# Mutations in a minibinder against an ABM domain-containing protein

Target, an ABM domain-containing protein: MAVVRTHRYTVETGRLAQMLEQRSALIQGLRAANPAFTAATLVRLEDGSYLDIWRWDSAAAMQTAAQAARDVPLVGATLGLTTDHEALDGEVLDER

Starting minibinder: SLREAAAEAIFAVRAEAGMMHVFPLDDPADKAKLRRAVRRAADAVEALPGSSEESEEFVKMMRGPSMQKLLRFVMSEEDVERIMRRVDEIARR

Predicted starting complex, target first:
């Protein structure tokens, strides 16, 4: 069953360009290492915060990637540019 | 400098908090990493000679709803109370 983990956050003023650049490299690396990581969509919400939606082919694949991500410095370096985090998990019931 | 050390320690708290939100990290070692980062940031901010941009940032972050939920996930209510007393003292400087 495909799943998403959504995470909402804010980005420090002046840090958006750096965060986007690092996020791009991070996602490229995660996809290369994890074929089950199939999509990442980032939106800016009307209140100025960000909603980041990551799709995985299974919860098990996401859990495996989480263990490996622990040791990837770019992951921590990118997430340190963000704050006020909130996360929600969901099962994908329909996609078009 | 002391301010650079505080900034680095605060950044580390955000990195660990972000990791726990982006990935479902819930084993004792992952929780301990966040606990250590928070304590190190409190130490570094307390070493500053008074109110600064870094101390204000630390207080704001720690008082935020998302951090409050995360702290209760990774430490006991008693430990949260201890950390928040330190945060409150920093805020009064």
């Amino acid at each position: 069953m495909a799943v998403v983990r959504t995470h909402r956050y804010t980005v420090e003023t002046g840090r958006l360009a750096q965060m986007l650049e690092q996020r791009s490299a991070l996602i490229q690396g995660l996809r290369a290492a994890n074929p089950a990581f199939t999509a990442a969509t980032l939106v800016r919400l009307e209140d100025g915060s960000y909603l980041d939606i990551w799709r995985w082919d299974s919860a098990a694949a996401m859990q495996t990637a989480a263990q490996a991500a622990r040791d990837v410095p770019l992951v921590g370096a990118t997430l340190g540019l963000t704050t006020d985090h909130e996360a929600l998990d969901g099962e994908v019931l329909d996609e078009r | 400098s002391l301010r650079e050390a505080a900034a680095e320690a605060i950044f580390a708290v955000r990195a660990e908090a972000g990791m726990m939100h982006v990935f479902p990290l819930d084993d004792p070692a992952d929780k301990a990493k966040l606990r250590r980062a928070v304590r190190r940031a409190a130490d570094a901010v307390e070493a500053l000679p008074g109110s600064s941009e870094e101390s204000e940032e630390f207080v704001k972050m720690m008082r935020g709803p998302s951090m409050q939920k995360l702290l209760r996930f990774v430490m006991s209510e008693e430990d949260v109370e201890r950390i928040m007393r330190r945060v409150d003292e920093i805020a009064r400087r």

All the structures here, and all gains, losses and ties in binding, were computed rather than measured.

## Ala15Leu and Lys69Gln

Binder Ala15, in helix 1, rested against target Gly76, while binder Lys69, in helix 4, had no lasting target contact. Predicted annotation for Ala15Leu with Lys69Gln: strongly affinity-reducing relative to the starting design.

The variant could not be placed reliably on the target. Leucine may have been too large for the close approach to Gly76, although neither mutation was tried alone.

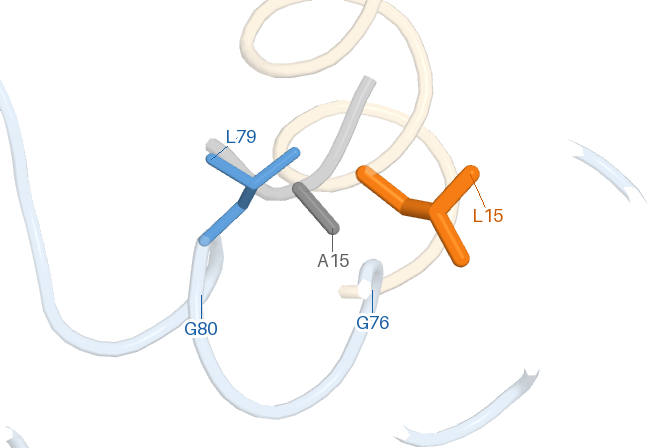
Ala15Leu near target Gly76, Leu79 and Gly80, with the old side chain gray, the new one orange and target residues blue. The close-ups each come from a single predicted structure, whose polar contacts are dashed; the text follows the consensus of the predictions, so the two can differ.

## Ser66Phe

Binder Ser66, in helix 4, touched target Asp84 and His85 and hydrogen-bonded to the His85 backbone. In the model, Ser66Phe rendered the binder less sticky toward the target.

No dependable binding geometry emerged. Phenylalanine lacks serine's hydroxyl, and its bulky ring probably suited this polar target loop poorly.

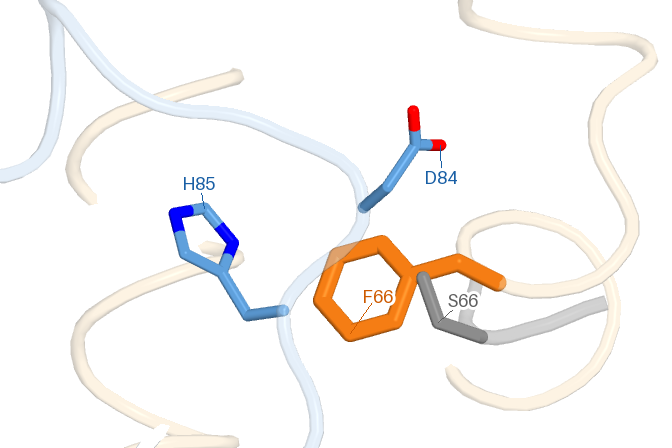
Ser66Phe beside target Asp84 and His85.

## Phe11Thr and Arg14Met

In binder helix 1, Phe11 covered target Ala77, Gly80 and Leu81. Binder Arg14 formed a salt bridge with target Glu12, hydrogen-bonded to the Gly80 backbone and leaned on Gly80 and Thr83. Expected affinity after Phe11Thr and Arg14Met: sharply reduced.

The binder's placement became uncertain. Losing the aromatic surface, the positive charge or both could have been responsible.

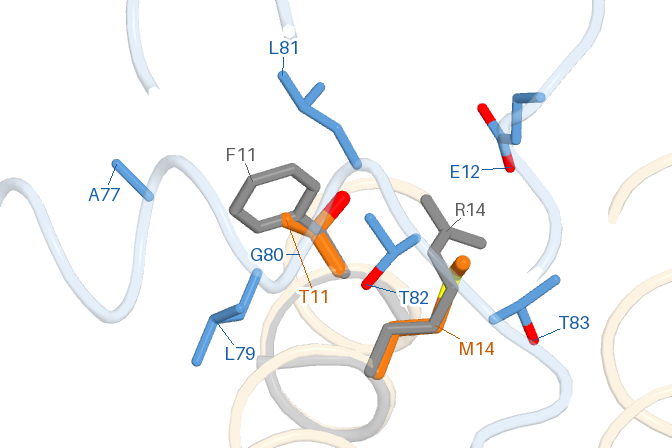
Phe11Thr and Arg14Met with target Glu12, Ala77, Gly80, Leu81 and Thr83.

## Gly18Phe

Binder Gly18, in helix 1, only grazed target Leu79 and His85. The computed verdict on Gly18Phe was strongly affinity-reducing.

The prediction gave no trustworthy complex. Glycine lets a helix lie very close to its partner, so those light contacts probably did not mean there was room for a ring.

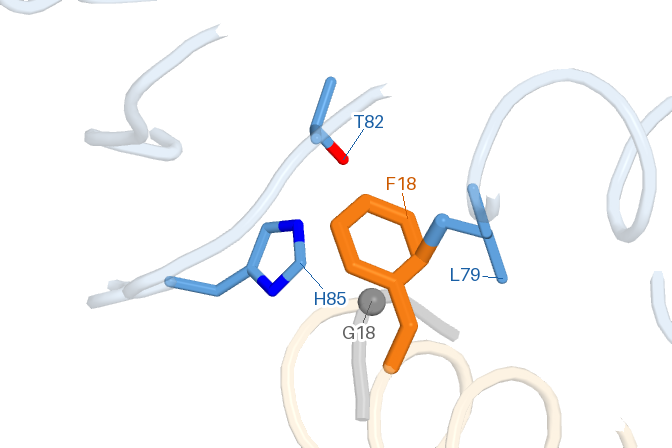
Gly18Phe near target Leu79, Thr82 and His85.

## Phe23Ala

Binder Phe23, at the end of helix 1, lay against target Trp54, Trp56, Ala65, Ala66 and Ala69. Phe23Ala was predicted to make the binder stickier, and this variant became the best design so far.

Alanine merely brushed target Ala66. Binder His21 also lost its backbone hydrogen bond to target Arg5, and binder Val22 came away from target His7 and Trp54. These losses did not explain the gain, though the ring may have been a strained fit.

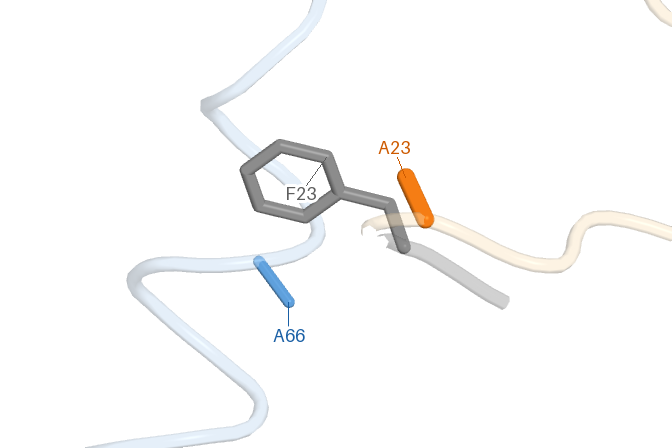
Phe23Ala beside target Ala66.

## Phe11His and Met19Gln

Binder Phe11 sat on target Ala77, Gly80 and Leu81, and binder Met19, further along helix 1, on target Ala69, Arg70, Val75 and Leu79. Modelled affinity after Phe11His and Met19Gln: far below that of the best design so far.

The variant found no convincing position. Both mutations put polar groups against largely nonpolar surfaces, a plausible cost that could not be divided between them.

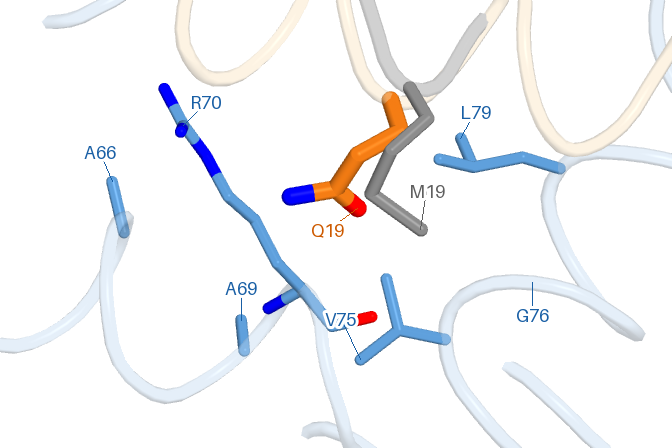
Met19Gln among target Ala69, Arg70, Val75 and Leu79.

## Ala15Gln and Val22Ile

Binder Ala15 touched target Gly76. Binder Val22, also in helix 1, contacted target Leu79 and made a backbone hydrogen bond to target Arg5. The prediction classed Ala15Gln with Val22Ile as affinity-reducing.

Glutamine added a hydrogen bond to the Gly76 backbone, and isoleucine kept valine's contacts while reaching target His7. The extra contacts did not account for the decline; perhaps burying a polar amide cost more than it returned.

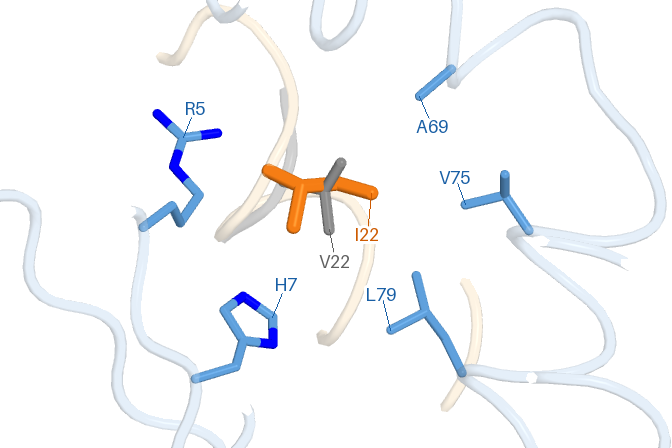
Val22Ile with target Arg5, His7 and Leu79.

## Pro24Lys and Met61Leu

Binder Pro24, in the loop after helix 1, had no persistent target contact at this stage, and binder Met61, in helix 3, skimmed target Thr83. In the calculation, Pro24Lys and Met61Leu rendered the binder stickier, and both were carried forward with Phe23Ala.

Lysine formed a salt bridge with target Asp89 and lay against target Arg5 despite their like charges. Leucine still only skimmed Thr83. Binder His21 lost its hydrogen bond to target His85 and its contact with Glu86, and binder Asp30 stopped packing against target Arg70. The new salt bridge was a plausible source of the gain, but it was not tested separately.

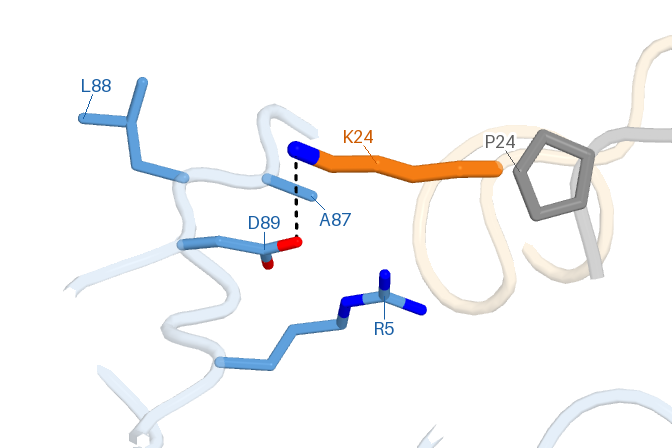
Pro24Lys near target Arg5 and Asp89.

## Phe11Leu and Ser66Asn

Binder Phe11 spanned target Ala77, Gly80 and Leu81, while binder Ser66 rested on target Asp84. Predicted affinity after Phe11Leu and Ser66Asn: greatly reduced.

Leucine reached only Gly80. Asparagine kept the Asp84 contact and hydrogen-bonded to the backbones of target Asp84 and His85. The shrunken footprint at position 11 seemed the likelier cause, suggesting that hydrophobicity alone could not replace a broad, flat ring.

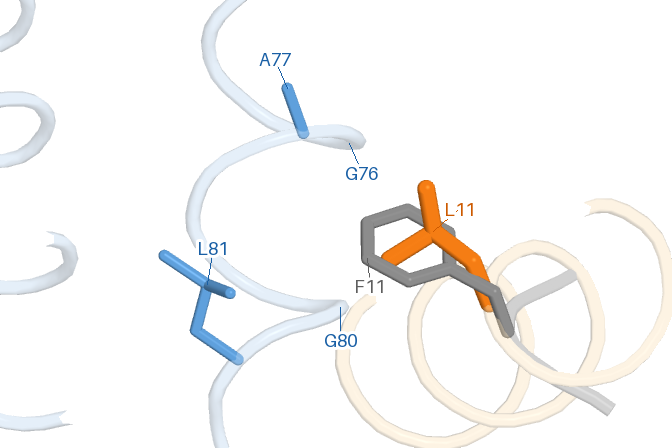
Phe11Leu with target Ala77, Gly80 and Leu81.

## Ala23Met and Ser66Arg

Binder Ala23 sat against target Ala66, and binder Ser66 against target Asp84. Computed annotation for Ala23Met with Ser66Arg: affinity-reducing.

Methionine contacted target Ala69, which binder Met19 no longer touched, and binder Val22 lost target Leu79. Arginine formed salt bridges with target Asp84 and Glu86 but approached the positive target Arg8. Disturbed packing or charge repulsion may have outweighed the new pairings.

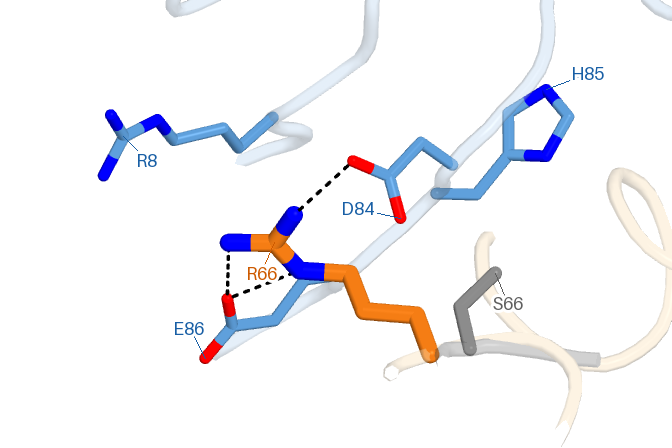
Ser66Arg among target Arg8, Asp84, His85 and Glu86.

## Phe11Asp and Leu61Val

Binder Phe11 lay over target Ala77, Gly80 and Leu81, and binder Leu61 just reached target Thr83. Phe11Asp and Leu61Val left the modelled binder much less sticky.

Aspartate traded that packing for a salt bridge with target Arg15, and valine made no regular contact. Binder Arg14 also came near the like-charged Arg15, while binder His21 regained its hydrogen bond to target His85. The polar gains apparently could not make up for uncovering the nonpolar patch.

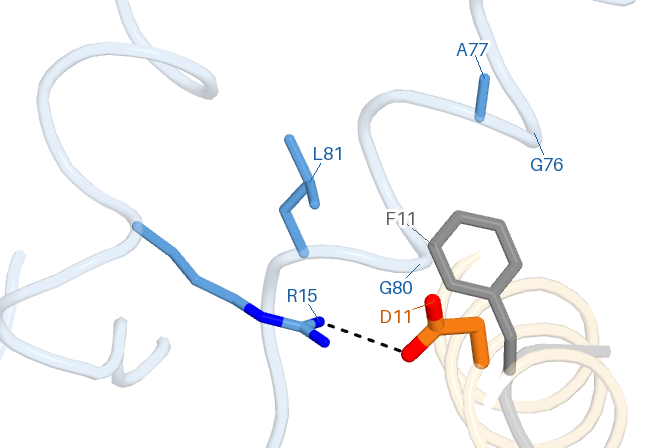
Phe11Asp with target Arg15, Ala77, Gly80 and Leu81.

## Phe11Tyr and Ala15Ile

Binder Phe11 and Ala15 faced the same target helix, the first at Ala77, Gly80 and Leu81 and the second at Gly76. Computed affinity after Phe11Tyr and Ala15Ile: reduced.

Tyrosine made only glancing contact with target Gly76, Ala77 and Gly80, while isoleucine pressed on Gly76 and Leu79. Either the added hydroxyl or the bulkier neighbour could have kept the ring from settling.

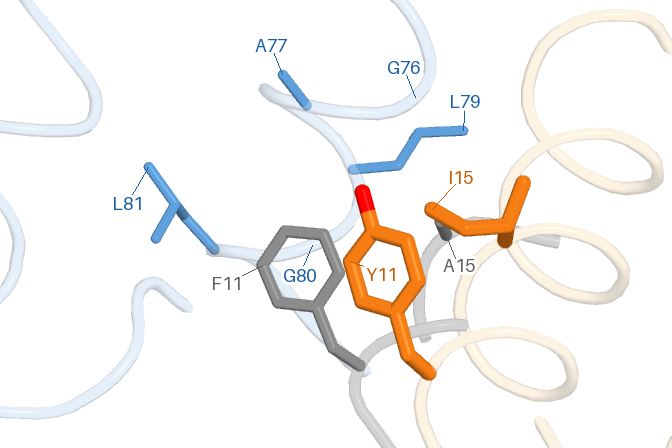
Phe11Tyr and Ala15Ile along target Gly76, Ala77, Leu79, Gly80 and Leu81.

## Arg14Lys and His21Asn

Binder Arg14 paired with target Glu12 and hydrogen-bonded to the target Gly80 backbone, while binder His21, in helix 1, leaned on target His85. Arg14Lys with His21Asn was predicted to be affinity-neutral, and neither was kept.

Lysine preserved the salt bridge and touched target Gly80 and Thr83, without the hydrogen bond. Asparagine still contacted His85. Retaining the charge and similar packing was probably enough.

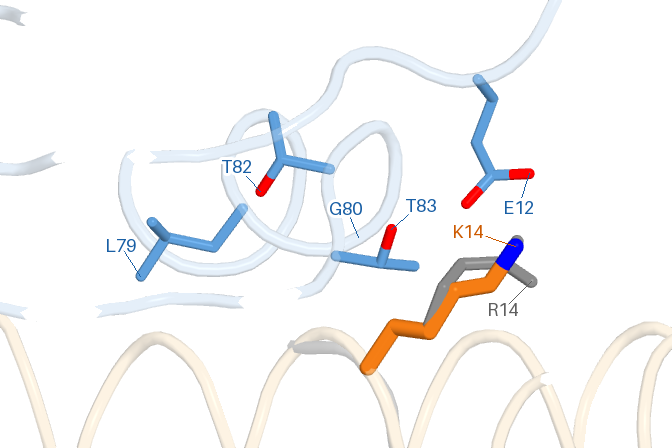
Arg14Lys near target Glu12, Gly80 and Thr83.

## Ala23Leu and Lys24Val

Binder Ala23 touched target Ala66, and binder Lys24 bridged to target Asp89 while lying against Arg5. In the model, Ala23Leu and Lys24Val left the binder about as sticky as before, so the best design so far stood.

Leucine reached target Ala66, Ala69 and Arg70, while binder Met19 exchanged the latter two for target Gly76. Valine kept the Arg5 contact, shedding both the salt bridge and the like-charge encounter. Gains and losses may have cancelled.

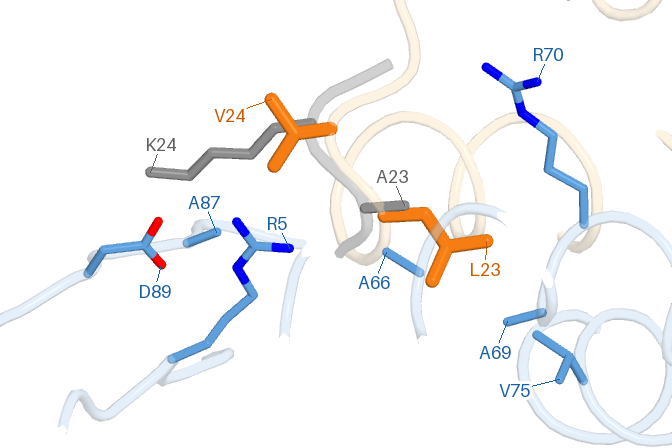
Ala23Leu and Lys24Val with target Arg5, Ala66, Ala69, Arg70 and Asp89.

## Asp27Glu and Glu57Lys

Binder Asp27, in a loop, had no stable target contact, and binder Glu57, in helix 3, sat near the similarly negative target Glu12. Expected affinity after Asp27Glu and Glu57Lys: improved. Both joined the best design so far.

The new glutamate made no stable contact either, and lysine only grazed Glu12. Relief of charge repulsion was the most plausible reason, although the mutations were not separated.

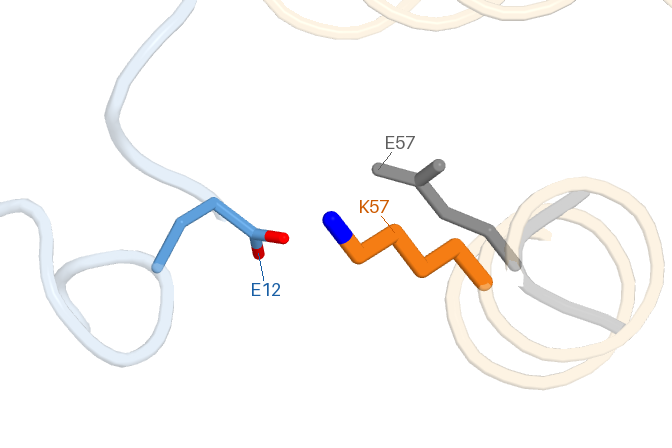
Glu57Lys beside target Glu12.

## Met19Tyr

Binder Met19 nestled among target Ala69, Arg70, Val75 and Leu79. The modelled effect of Met19Tyr was affinity-reducing.

Tyrosine retained those partners and added packing and a hydrogen bond to the backbone of target Gly76, so the contacts offered no explanation. Flexible methionine may simply have fitted better than a rigid ring.

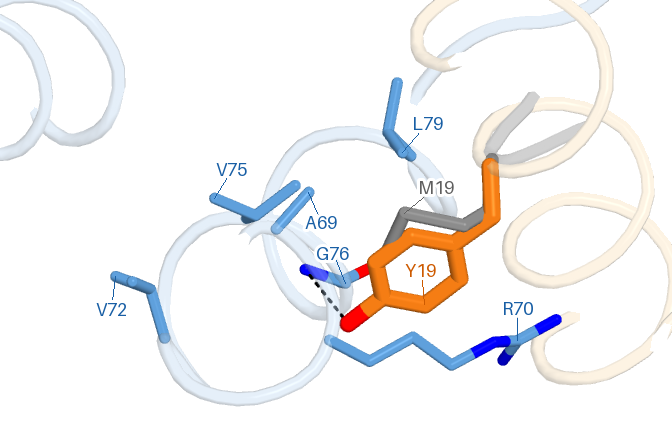
Met19Tyr among target Ala69, Arg70, Val75, Gly76 and Leu79.

## Phe11Arg

Binder Phe11 still covered target Ala77, Gly80 and Leu81. Phe11Arg was predicted to render the binder far less sticky.

Arginine scarcely reached Gly80. Binder Arg14 lost its hydrogen bond to that residue, and binder Glu16 its salt bridge with target Arg70. Binder Leu25 gained contact with Arg70 and binder Lys57 paired with target Glu12, apparently without compensating. As a single mutation, this gave the clearest evidence that the ring helped seat helix 1.

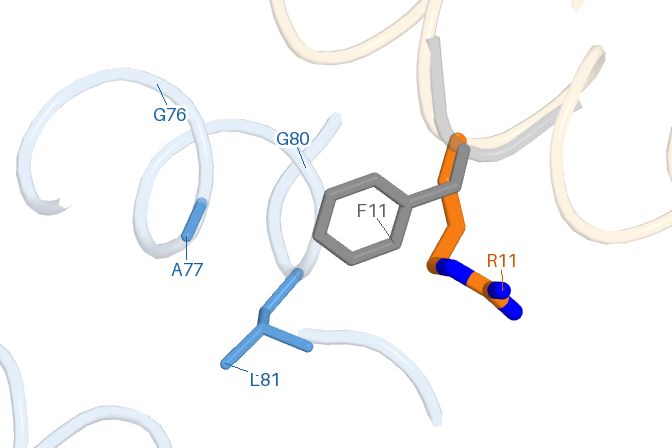
Phe11Arg with target Ala77, Gly80 and Leu81.

## Ala15Leu and His21Leu

Binder Ala15 rested on target Gly76, and binder His21 on target His85. Predicted affinity after Ala15Leu and His21Leu: greatly reduced.

Binder Leu21 kept the His85 contact, but binder Leu15 only brushed target Arg70, Gly76 and Leu79. Binder Phe11 left its usual patch for Gly76, while binder Val22 gained contact with His85 and binder Ala23 a backbone hydrogen bond to target Arg5. Bulk at position 15 probably dislodged the ring, consistent with the other Ala15Leu variant.

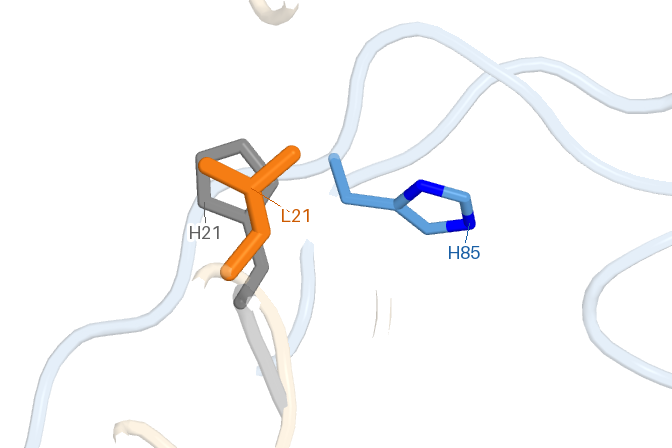
His21Leu beside target His85.

## The best design overall

The best design carried Phe23Ala, Pro24Lys, Asp27Glu, Glu57Lys and Met61Leu. It was predicted to bind far better than the start, with a confidently modelled interface.

Final sequence: SLREAAAEAIFAVRAEAGMMHVAKLDEPADKAKLRRAVRRAADAVEALPGSSEESEKFVKLMRGPSMQKLLRFVMSEEDVERIMRRVDEIARR

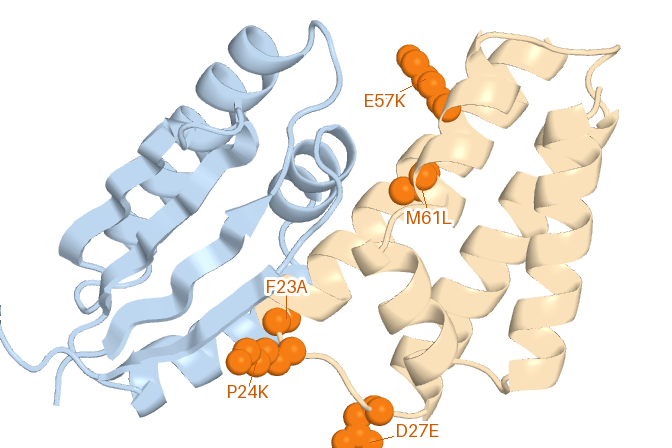
The whole final complex, with the target pale blue, the binder pale orange and side chains that differ from the start as orange spheres.

## What this target wants from a binder

The predictions favored an interface carried by binder helix 1, with phenylalanine at position 11 over target Ala77, Gly80 and Leu81. Every variant that replaced it fared worse, although only Phe11Arg did so alone. They also favored small residues at binder positions 15 and 18, flexible Met19 against target Val75 and Leu79, and a positive charge at binder position 14 facing target Glu12. In the best design, binder Val22 added packing and a backbone hydrogen bond to target Arg5, while binder Glu16 and Asp30 paired with target Arg70.

Around that core, the predictions preferred alanine to phenylalanine at binder position 23, with leucine tolerated in one pairing, and small, polar serine at 66. Lysines at 24 and 57, near target Asp89 and Glu12 respectively, each belonged to a favorable pair of mutations, though the one at 24 appeared replaceable.

They argued against bulk at binder positions 15, 18 and 66, polar replacements at 11 and 19, and probably a negative charge near target Glu12. Extra hydrogen bonds or salt bridges did not rescue predicted binding when the nonpolar packing of helix 1 was lost.